Fitting a minibinder to a loop-rich patch of an epimerase

A protein surface built largely from loops poses a mixed chemical problem. At this site on dTDP-4-dehydrorhamnose 3,5-epimerase from Alphaproteobacteria, prolines and aromatic rings lie among acidic side chains and exposed backbone groups. A binder has to cover the nonpolar parts while leaving the polar ones either water or a suitable partner.

The target sequence: MQVLNTDIPGVRIVDPGRHMDDRGWLSEVWSQQTLADAGLDVTFTQDNLTFSPMPGVVRALHYQIPPEVQGKLITCLTGAIYDVALDIRVGSPTYGQHFALELRADHPRQLWVPPGLAHGYCSIKPDSMVLYKLTAPYDTHGAFGVLWNDPALEIDWPVSGDHAIVNGRDSAWPHLAELDSPFRWEE

The starting binder, 64 residues long: MPELNEEEKKVLEYFRYFKEWEGKKFPTDLEVFEAYAKRAERSGTSPEVLEQVRRYVRQEAAAR

Structure prediction before any mutation:
């Protein structure tokens, strides 16, 4: 297992690898001890699975306010996604910056998004299936967001706003400039 | 003070955290609550639950 830092502190690429043989491969997509030994000592309490039949489906940019703040480990099981983590930790050296990574079923790498970031993705291929491992359960009462296509974010989404498949909720989040984030960079 | 059920208590707890960082933008707790409620309703918090917590917040503010 390899864990790589990104330019956004705490956002990490996790590559569990694949054990190849003549039948295909096996990958340990999550092992609590292996992940803890690699410096991600976290407890996941809920897994979610999403399915996006069309390319251009946008599910972004989400965070959950205290008390149920979420870290997320993101794995693409089928298809491919453009995965994005936006730093909304007030006082962070990378506040308002994002990290983006293509996650694909044909490559084992995953993205770790710590608490204090907003997260989302756009499907690149049809029939994209994504596993979320979450450190806190989803709660409607604290599920907030930042507008996915806010121009100030400069996110190079692989779909235009005219062609994006996005629900009413995700189309209505505030811009970053209007956000008072609940998250603070480490005191 | 009105008695809140478990879901309403969760909503109140989220509102109190929301107030810690958004509350400075608004002169009253009820205005802060409306800002919270708008977002929570967008994500599926029921209007009935929000109304019960709104009443609680109003009475709490009046008691101060």
């Amino acid at each position: 297992m390899q864990v790589l830092n990104t330019d956004i502190p705490g956002v990490r690429i996790v590559d569990p690898g694949r054990h190849m043989d003549d039948r295909g491969w096996l990958s340990e997509v999550w092992s609590q001890q292996t992940l803890a030994d690699a410096g991600l000592d976290v407890t996941f309490t809920q897994d979610n699975l999403t399915f996006s039949p069309m390319p251009g489906v946008v599910r972004a940019l989400h965070y959950q306010i205290p008390p149920e703040v979420q870290g997320k480990l993101i794995t693409c099981l089928t298809g491919a996604i453009y995965d994005v983590a936006l730093d909304i930790r007030v006082g962070s050296p990378t506040y308002g910056q994002h990290f983006a990574l293509e996650l694909r079923a044909d490559h084992p790498r995953q993205l770790w998004v710590p608490p204090g970031l907003a997260h989302g993705y756009c499907s690149i291929k049809p029939d994209s299936m994504v596993l979320y491992k979450l450190t806190a359960p989803y709660d409607t009462h604290g599920a907030f967001g930042v507008l996915w296509n806010d121009p100030a974010l400069e996110i190079d989404w692989p779909v235009s706003g005219d062609h994006a498949i996005v629900n009413g909720r995700d189309s209505a989040w505030p811009h970053l400039a209007e956000l008072d984030s609940p998250f603070r960079w480490e005191e | 003070m009105p008695e809140l059920n478990e879901e309403e208590k969760k909503v109140l707890e989220y509102f109190r955290y929301f107030k810690e960082w958004e509350g400075k933008k608004f002169p009253t707790d009820l205005e802060v609550f409306e800002a919270y409620a708008k977002r929570a309703e967008r994500s599926g918090t029921s209007p009935e639950v929000l109304e019960q917590v709104r009443r609680y917040v109003r009475q709490e503010a009046a008691a101060r």

All structures and changes in binding described here came from computer prediction, with nothing measured at the bench.

The starting design met the target mainly through two helices. On the first, Y14 lay between the target's I65–E68 and D139–G142 stretches, while W21 and E22 sat by the target's D180. On the second, Y36 and R39 rested against the target's F144. Each variant was made from the best design so far, the incumbent, and compared with it.

Variant 1. The edit R39V, in the binder's second helix, lowered predicted affinity. The arginine had lain against the target's F144, where its long chain could cover part of the ring. Valine has less reach, which may have mattered, but the variant could not be placed reliably enough to tell. The starting design remained the incumbent.

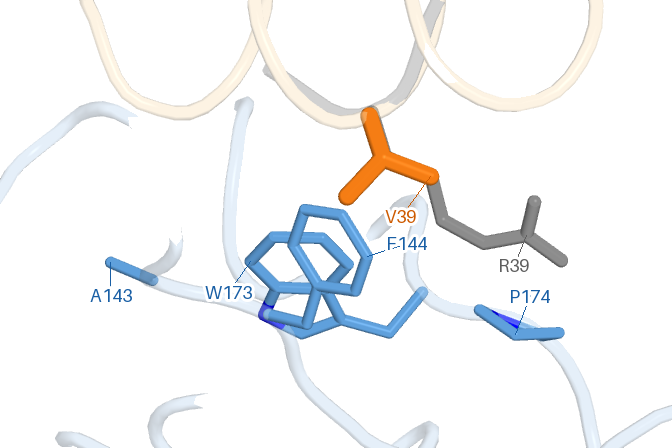
R39V overlaid on the earlier design's pose, with the old side chain in gray, the new one in orange and target residues A143, F144, W173 and P174 in blue. In every panel, a dashed line is a polar contact in that particular model; the text follows the consensus of the predictions, so the two can differ.

Variant 2. With E7D, in the first helix, predicted affinity was essentially unchanged. The glutamate had touched and hydrogen-bonded to the target's H141. Aspartate keeps the charge on a shorter chain, but the modelled pose was too uncertain to show whether that bond survived. The edit was not kept.

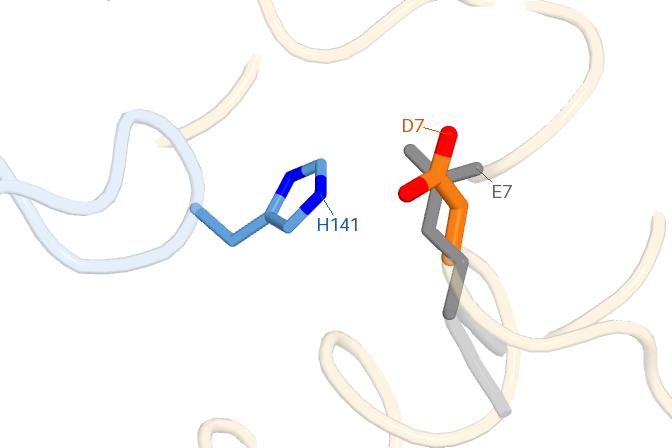
E7D beside the target's H141.

Variant 3. Predicted affinity was much higher after E22A. This first-helix glutamate had pressed against the target's D180, bringing like charges together. Alanine, which suits a helix well, scarcely reached D180, so relief of repulsion is the likely explanation. The binder's Y36 also gained contact with the target's I65, while W21 lost its contact with P66 and its hydrogen bond to the D180 backbone. This variant became the incumbent.

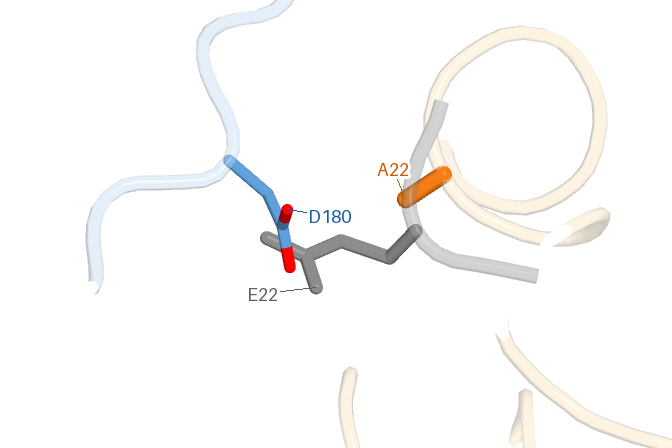
E22A beside the target's D180.

Variant 4. R39T on its own gave a much lower predicted affinity. As with valine, a short, branched side chain replaced the arginine that had rested on the target's F144, and no dependable pose emerged. Lost coverage of the ring was one possible cause, though the model could not confirm it. The incumbent kept R39.

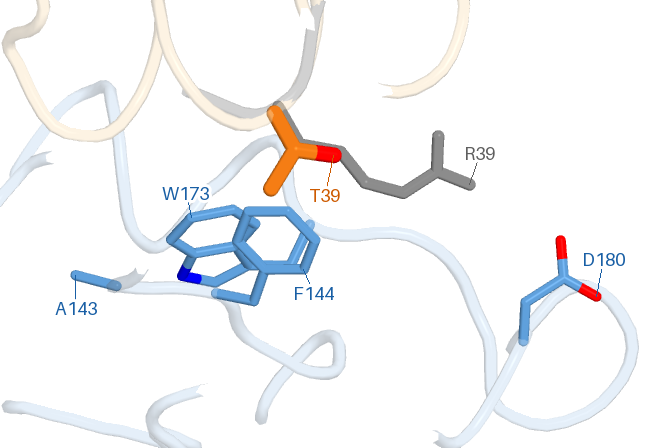
R39T overlaid on the earlier pose, near target residues A143, F144, W173 and D180.

Variant 5. The edits W21F, R39T and A40T together made predicted affinity much higher. In the first helix, F21 kept tryptophan's contacts with the target's I65, D180 and P182, but not S181. In the second, T39 touched both F144 and W173, and T40 settled against H141 and F144, which alanine had only grazed. Elsewhere, the binder's A22 moved against D180, while K25 stopped packing on D180, Y36 on I65 and R42 on R169.

No single edit could take the credit. R39T had just been unfavorable alone, so its effect apparently depended on its companions, perhaps because the neighboring threonines covered F144 together. All three edits were carried into the new incumbent.

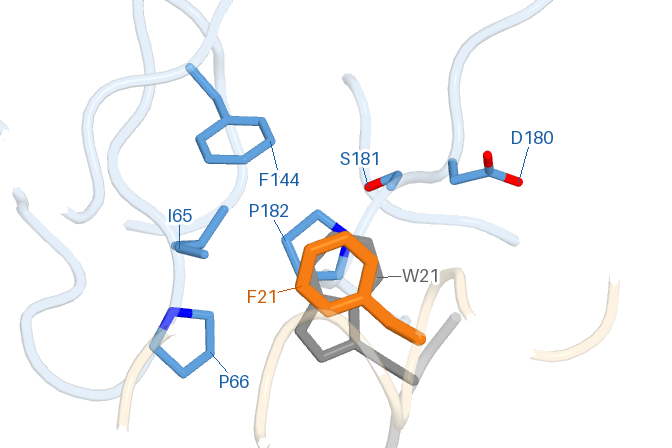
W21F among target residues I65, P66, F144, D180, S181 and P182.

Variant 6. R42Y, in the second helix, left predicted affinity much lower. Arginine had lain against the target's A172, whereas tyrosine lost that contact and merely brushed R169. A rigid ring may have been unable to follow the surface as the flexible chain did. R42 stayed.

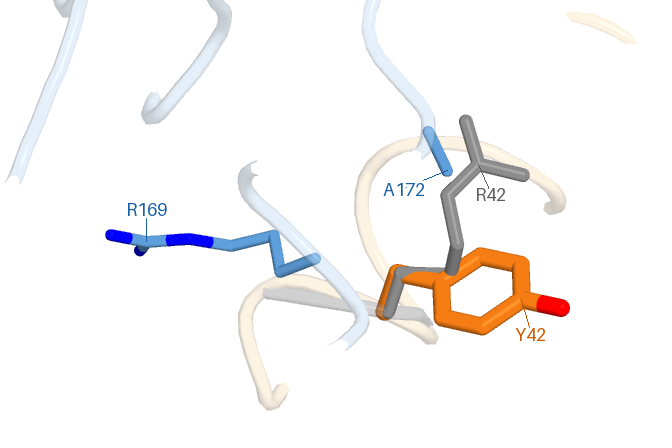
R42Y near the target's R169 and A172.

Variant 7. Combining E13R, Y14F and F21L in the first helix lowered predicted affinity sharply. R13 still touched the target's P67. F14 kept tyrosine's packing but, lacking the hydroxyl, lost the hydrogen bond to D139. L21 held on to P182 and made a backbone hydrogen bond to R184, but gave up I65 and D180, while the binder's K25 regained packing on D180. The missing hydroxyl and the missing ring at position 21 were both plausible causes. None of the edits was kept.

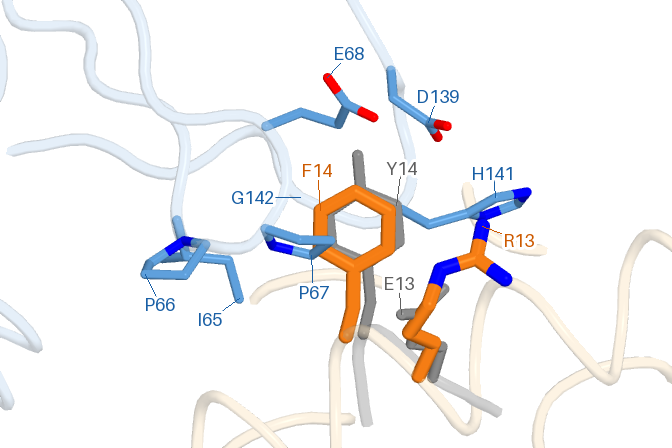
Y14F and E13R with target residues I65–E68, D139, H141 and G142.

Variant 8. Predicted affinity was far lower with F21K. Phenylalanine had spanned the target's I65, D180 and P182. A lysine might in principle pair with D180, but it offers no flat face for the isoleucine and proline. That reading remained tentative because the variant's pose was uncertain, and F21 was retained.

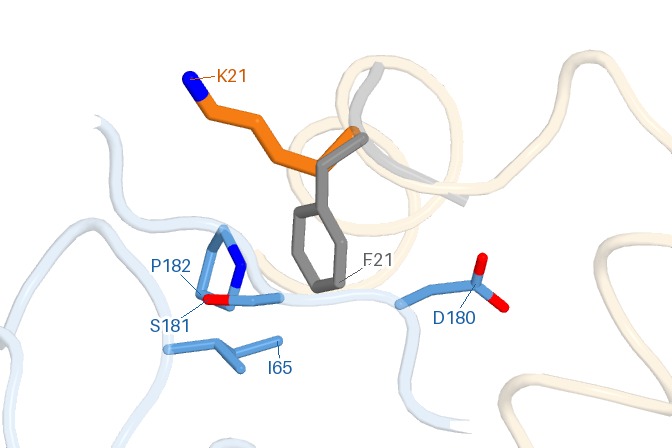
F21K overlaid on the earlier pose, by target residues I65, D180, S181 and P182.

Variant 9. E7H, Y17M and T40S, made together, brought a much lower predicted affinity. They replaced the glutamate bonded to the target's H141, the ring lying on P66 and P67, and the threonine against H141 and F144. Aromatic rings often stack well on proline, and serine lacks threonine's methyl group, so packing could have suffered on both helices. With no reliable pose, the effects could not be separated. The incumbent stood.

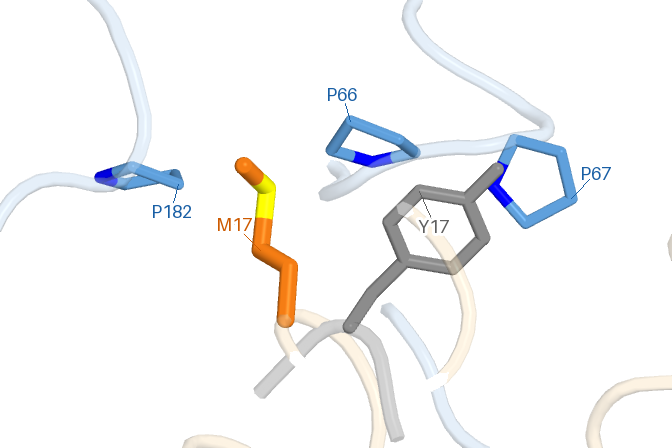
Y17M near the target's P66, P67 and P182.

Variant 10. A large drop in predicted affinity followed E13A, F21I and T39L. A13 no longer reached the target's P67, I21 kept only P182, and L39 stayed on F144 but exchanged W173 for P174. The binder's Y14 lost contact with E68, and T40 stopped packing on H141. New hydrogen bonds to the target backbone, from T40 to T140 and H141 and from R42 to A172, apparently did not make up for the lost packing. The set was discarded.

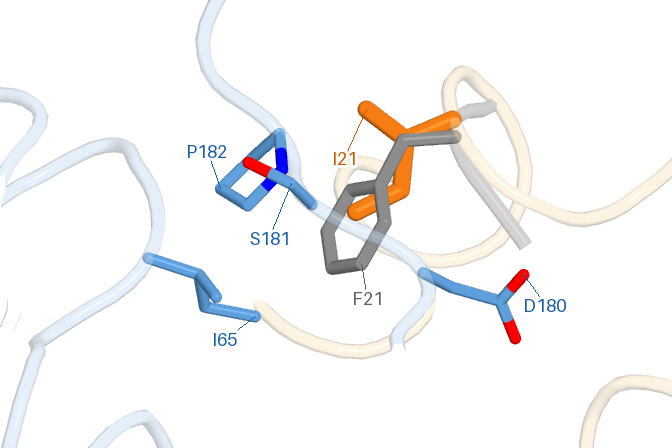
F21I with target residues I65, D180, S181 and P182.

Variant 11. The single edit T39S made predicted affinity much lower. Serine still touched the target's F144 but lost W173. Next door, the binder's T40 stopped packing on H141 and F144 and instead hydrogen-bonded to the backbone of T140 and H141, while K25 regained packing on D180. The edit removed only a methyl group, which suggested that this methyl had helped seat the second helix against the target's rings. T39 was kept.

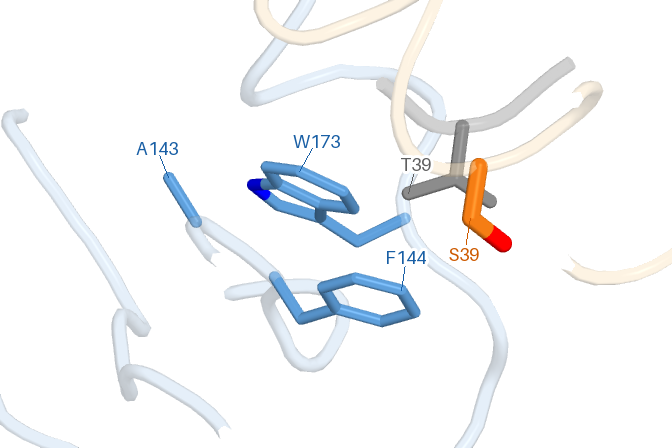
T39S beside the target's A143, F144 and W173.

Variant 12. With E7T, F21Y and T40N, predicted affinity was again much lower. T7 hardly reached the target's H141 and lost glutamate's hydrogen bond. Y21 lay on D180, S181 and P182 but left I65. N40 kept the packing on H141 and F144 and added hydrogen bonds to the backbone of T140 and H141. The losses at positions 7 and 21 may have outweighed those bonds, although no edit was isolated. The incumbent was unchanged.

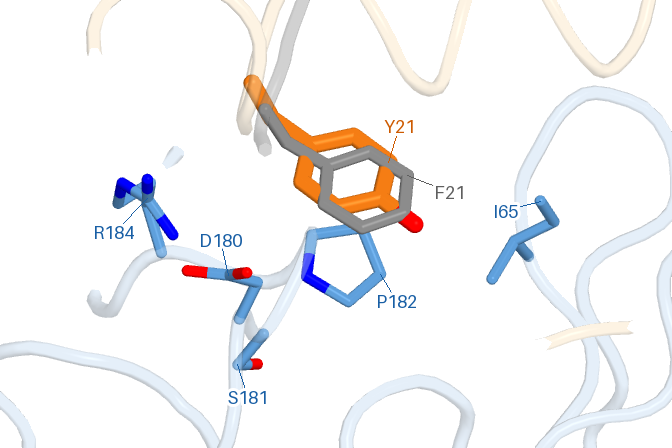
F21Y among target residues I65, D180, S181, P182 and R184.

Variant 13. E13F lowered predicted affinity by a wide margin. The first-helix glutamate had rested against the target's P67, and a ring might have seemed a good partner for that proline. The variant yielded no trustworthy pose, and the known contacts did not explain the drop. E13 remained.

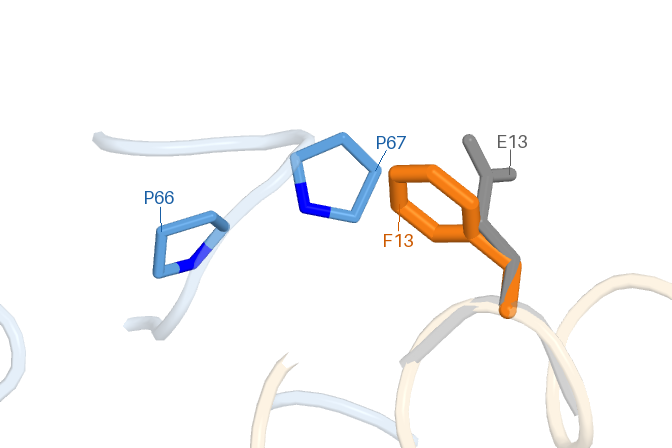
E13F overlaid on the earlier pose, next to the target's P66 and P67.

Variant 14. Predicted affinity fell steeply with E13D, Y17L and S43T. The first two edits shortened or reshaped the side chains covering the target's P66 and P67. The third added a methyl to the second-helix serine that had hydrogen-bonded to the backbone of A143. Poorer cover or crowding could have been responsible, but the pose was too doubtful to decide. All three were dropped.

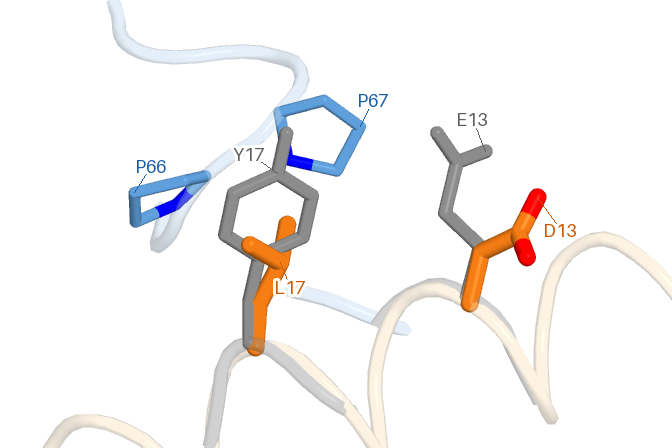
Y17L and E13D overlaid on the earlier pose, by the target's P66 and P67.

Variant 15. F18S resulted in a far lower predicted affinity. From the first helix, phenylalanine had met the target's F144 ring to ring. A small, polar serine would probably leave a gap there and might also loosen the binder's own packing, though no reliable pose was available to check. The incumbent kept F18.

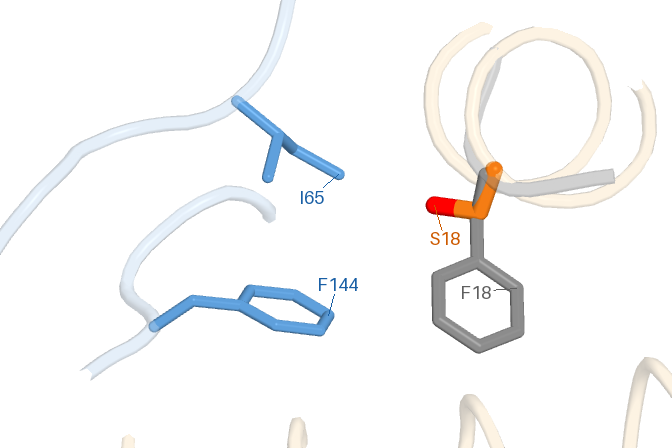
F18S overlaid on the earlier pose, near the target's I65 and F144.

Variant 16. For S43H, predicted affinity was much lower. Serine had placed its hydroxyl close to the target's backbone at A143. Histidine can also form hydrogen bonds, but its ring may have been too bulky for so close an approach. The variant's placement was uncertain, and S43 stayed.

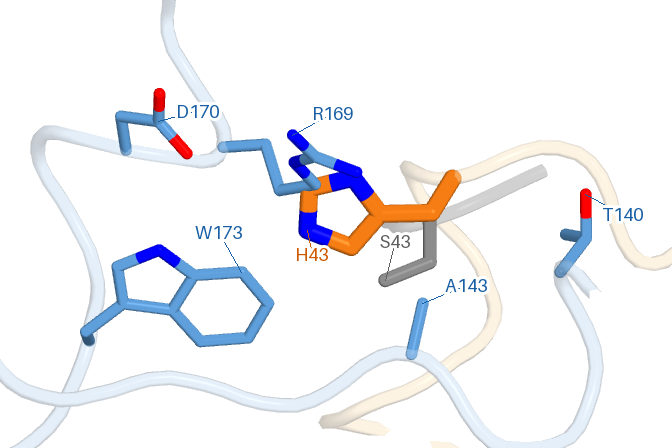
S43H overlaid on the earlier pose, among target residues T140, A143, R169, D170 and W173.

Variant 17. Y14N lowered predicted affinity greatly. Asparagine preserved a hydrogen bond to the target's D139 and added one to the H141 backbone, but of tyrosine's broad packing only the contact with H141 remained. The binder's K10 lost its salt bridge to D139, and T40 left F144 while gaining hydrogen bonds to the backbone of T140 and H141. Polar bonds apparently could not replace a ring that bridged two loops. The edit was not kept.

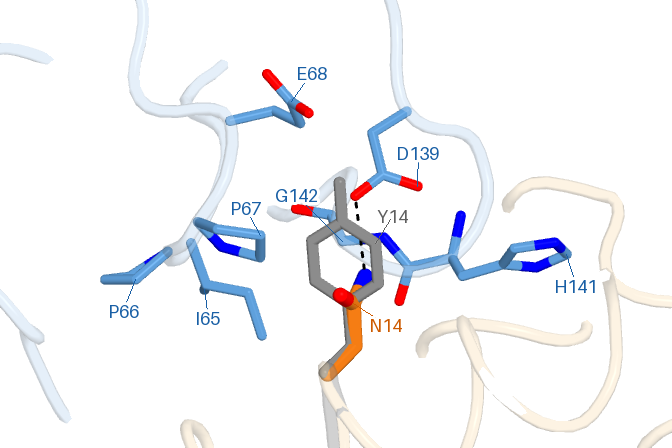
Y14N with target residues I65–E68, D139, H141 and G142.

The best design overall was variant 5, which carried W21F, E22A, R39T and A40T. Its interface was modelled with confidence, and its predicted affinity was much higher than that of the starting design.

Its sequence: MPELNEEEKKVLEYFRYFKEFAGKKFPTDLEVFEAYAKTTERSGTSPEVLEQVRRYVRQEAAAR

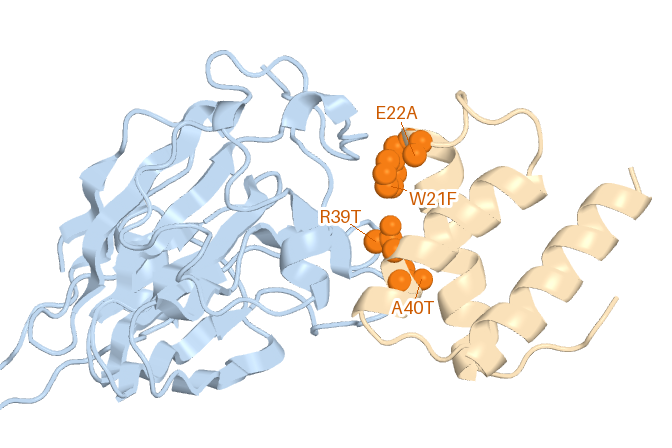
The whole final complex, with the target in pale blue, the binder in pale orange and the side chains that differ from the start as orange spheres.

For this target, the predictions favored a row of aromatic side chains on the binder's first helix. Y14 bridged two target loops and bonded to D139, and F18 met F144. F21 spanned I65 and P182, and lysine was a poor substitute. Y17 covered P66 and P67, although it was only ever changed alongside other residues. Near the target's D180, the models preferred a small, neutral residue at position 22 to an acidic one. In the final design, the binder's K10 and K25 formed salt bridges with D139 and D180 respectively.

On the second helix, the predictions favored threonines at positions 39 and 40, in the company of F21, against the target's H141, F144 and W173. They also favored a small serine at 43 by the A143 backbone and a flexible arginine at 42. The changes they disfavored included shortening position 39 without accompanying edits, putting rings at 13, 42 or 43, and giving up close packing in exchange for extra hydrogen bonds.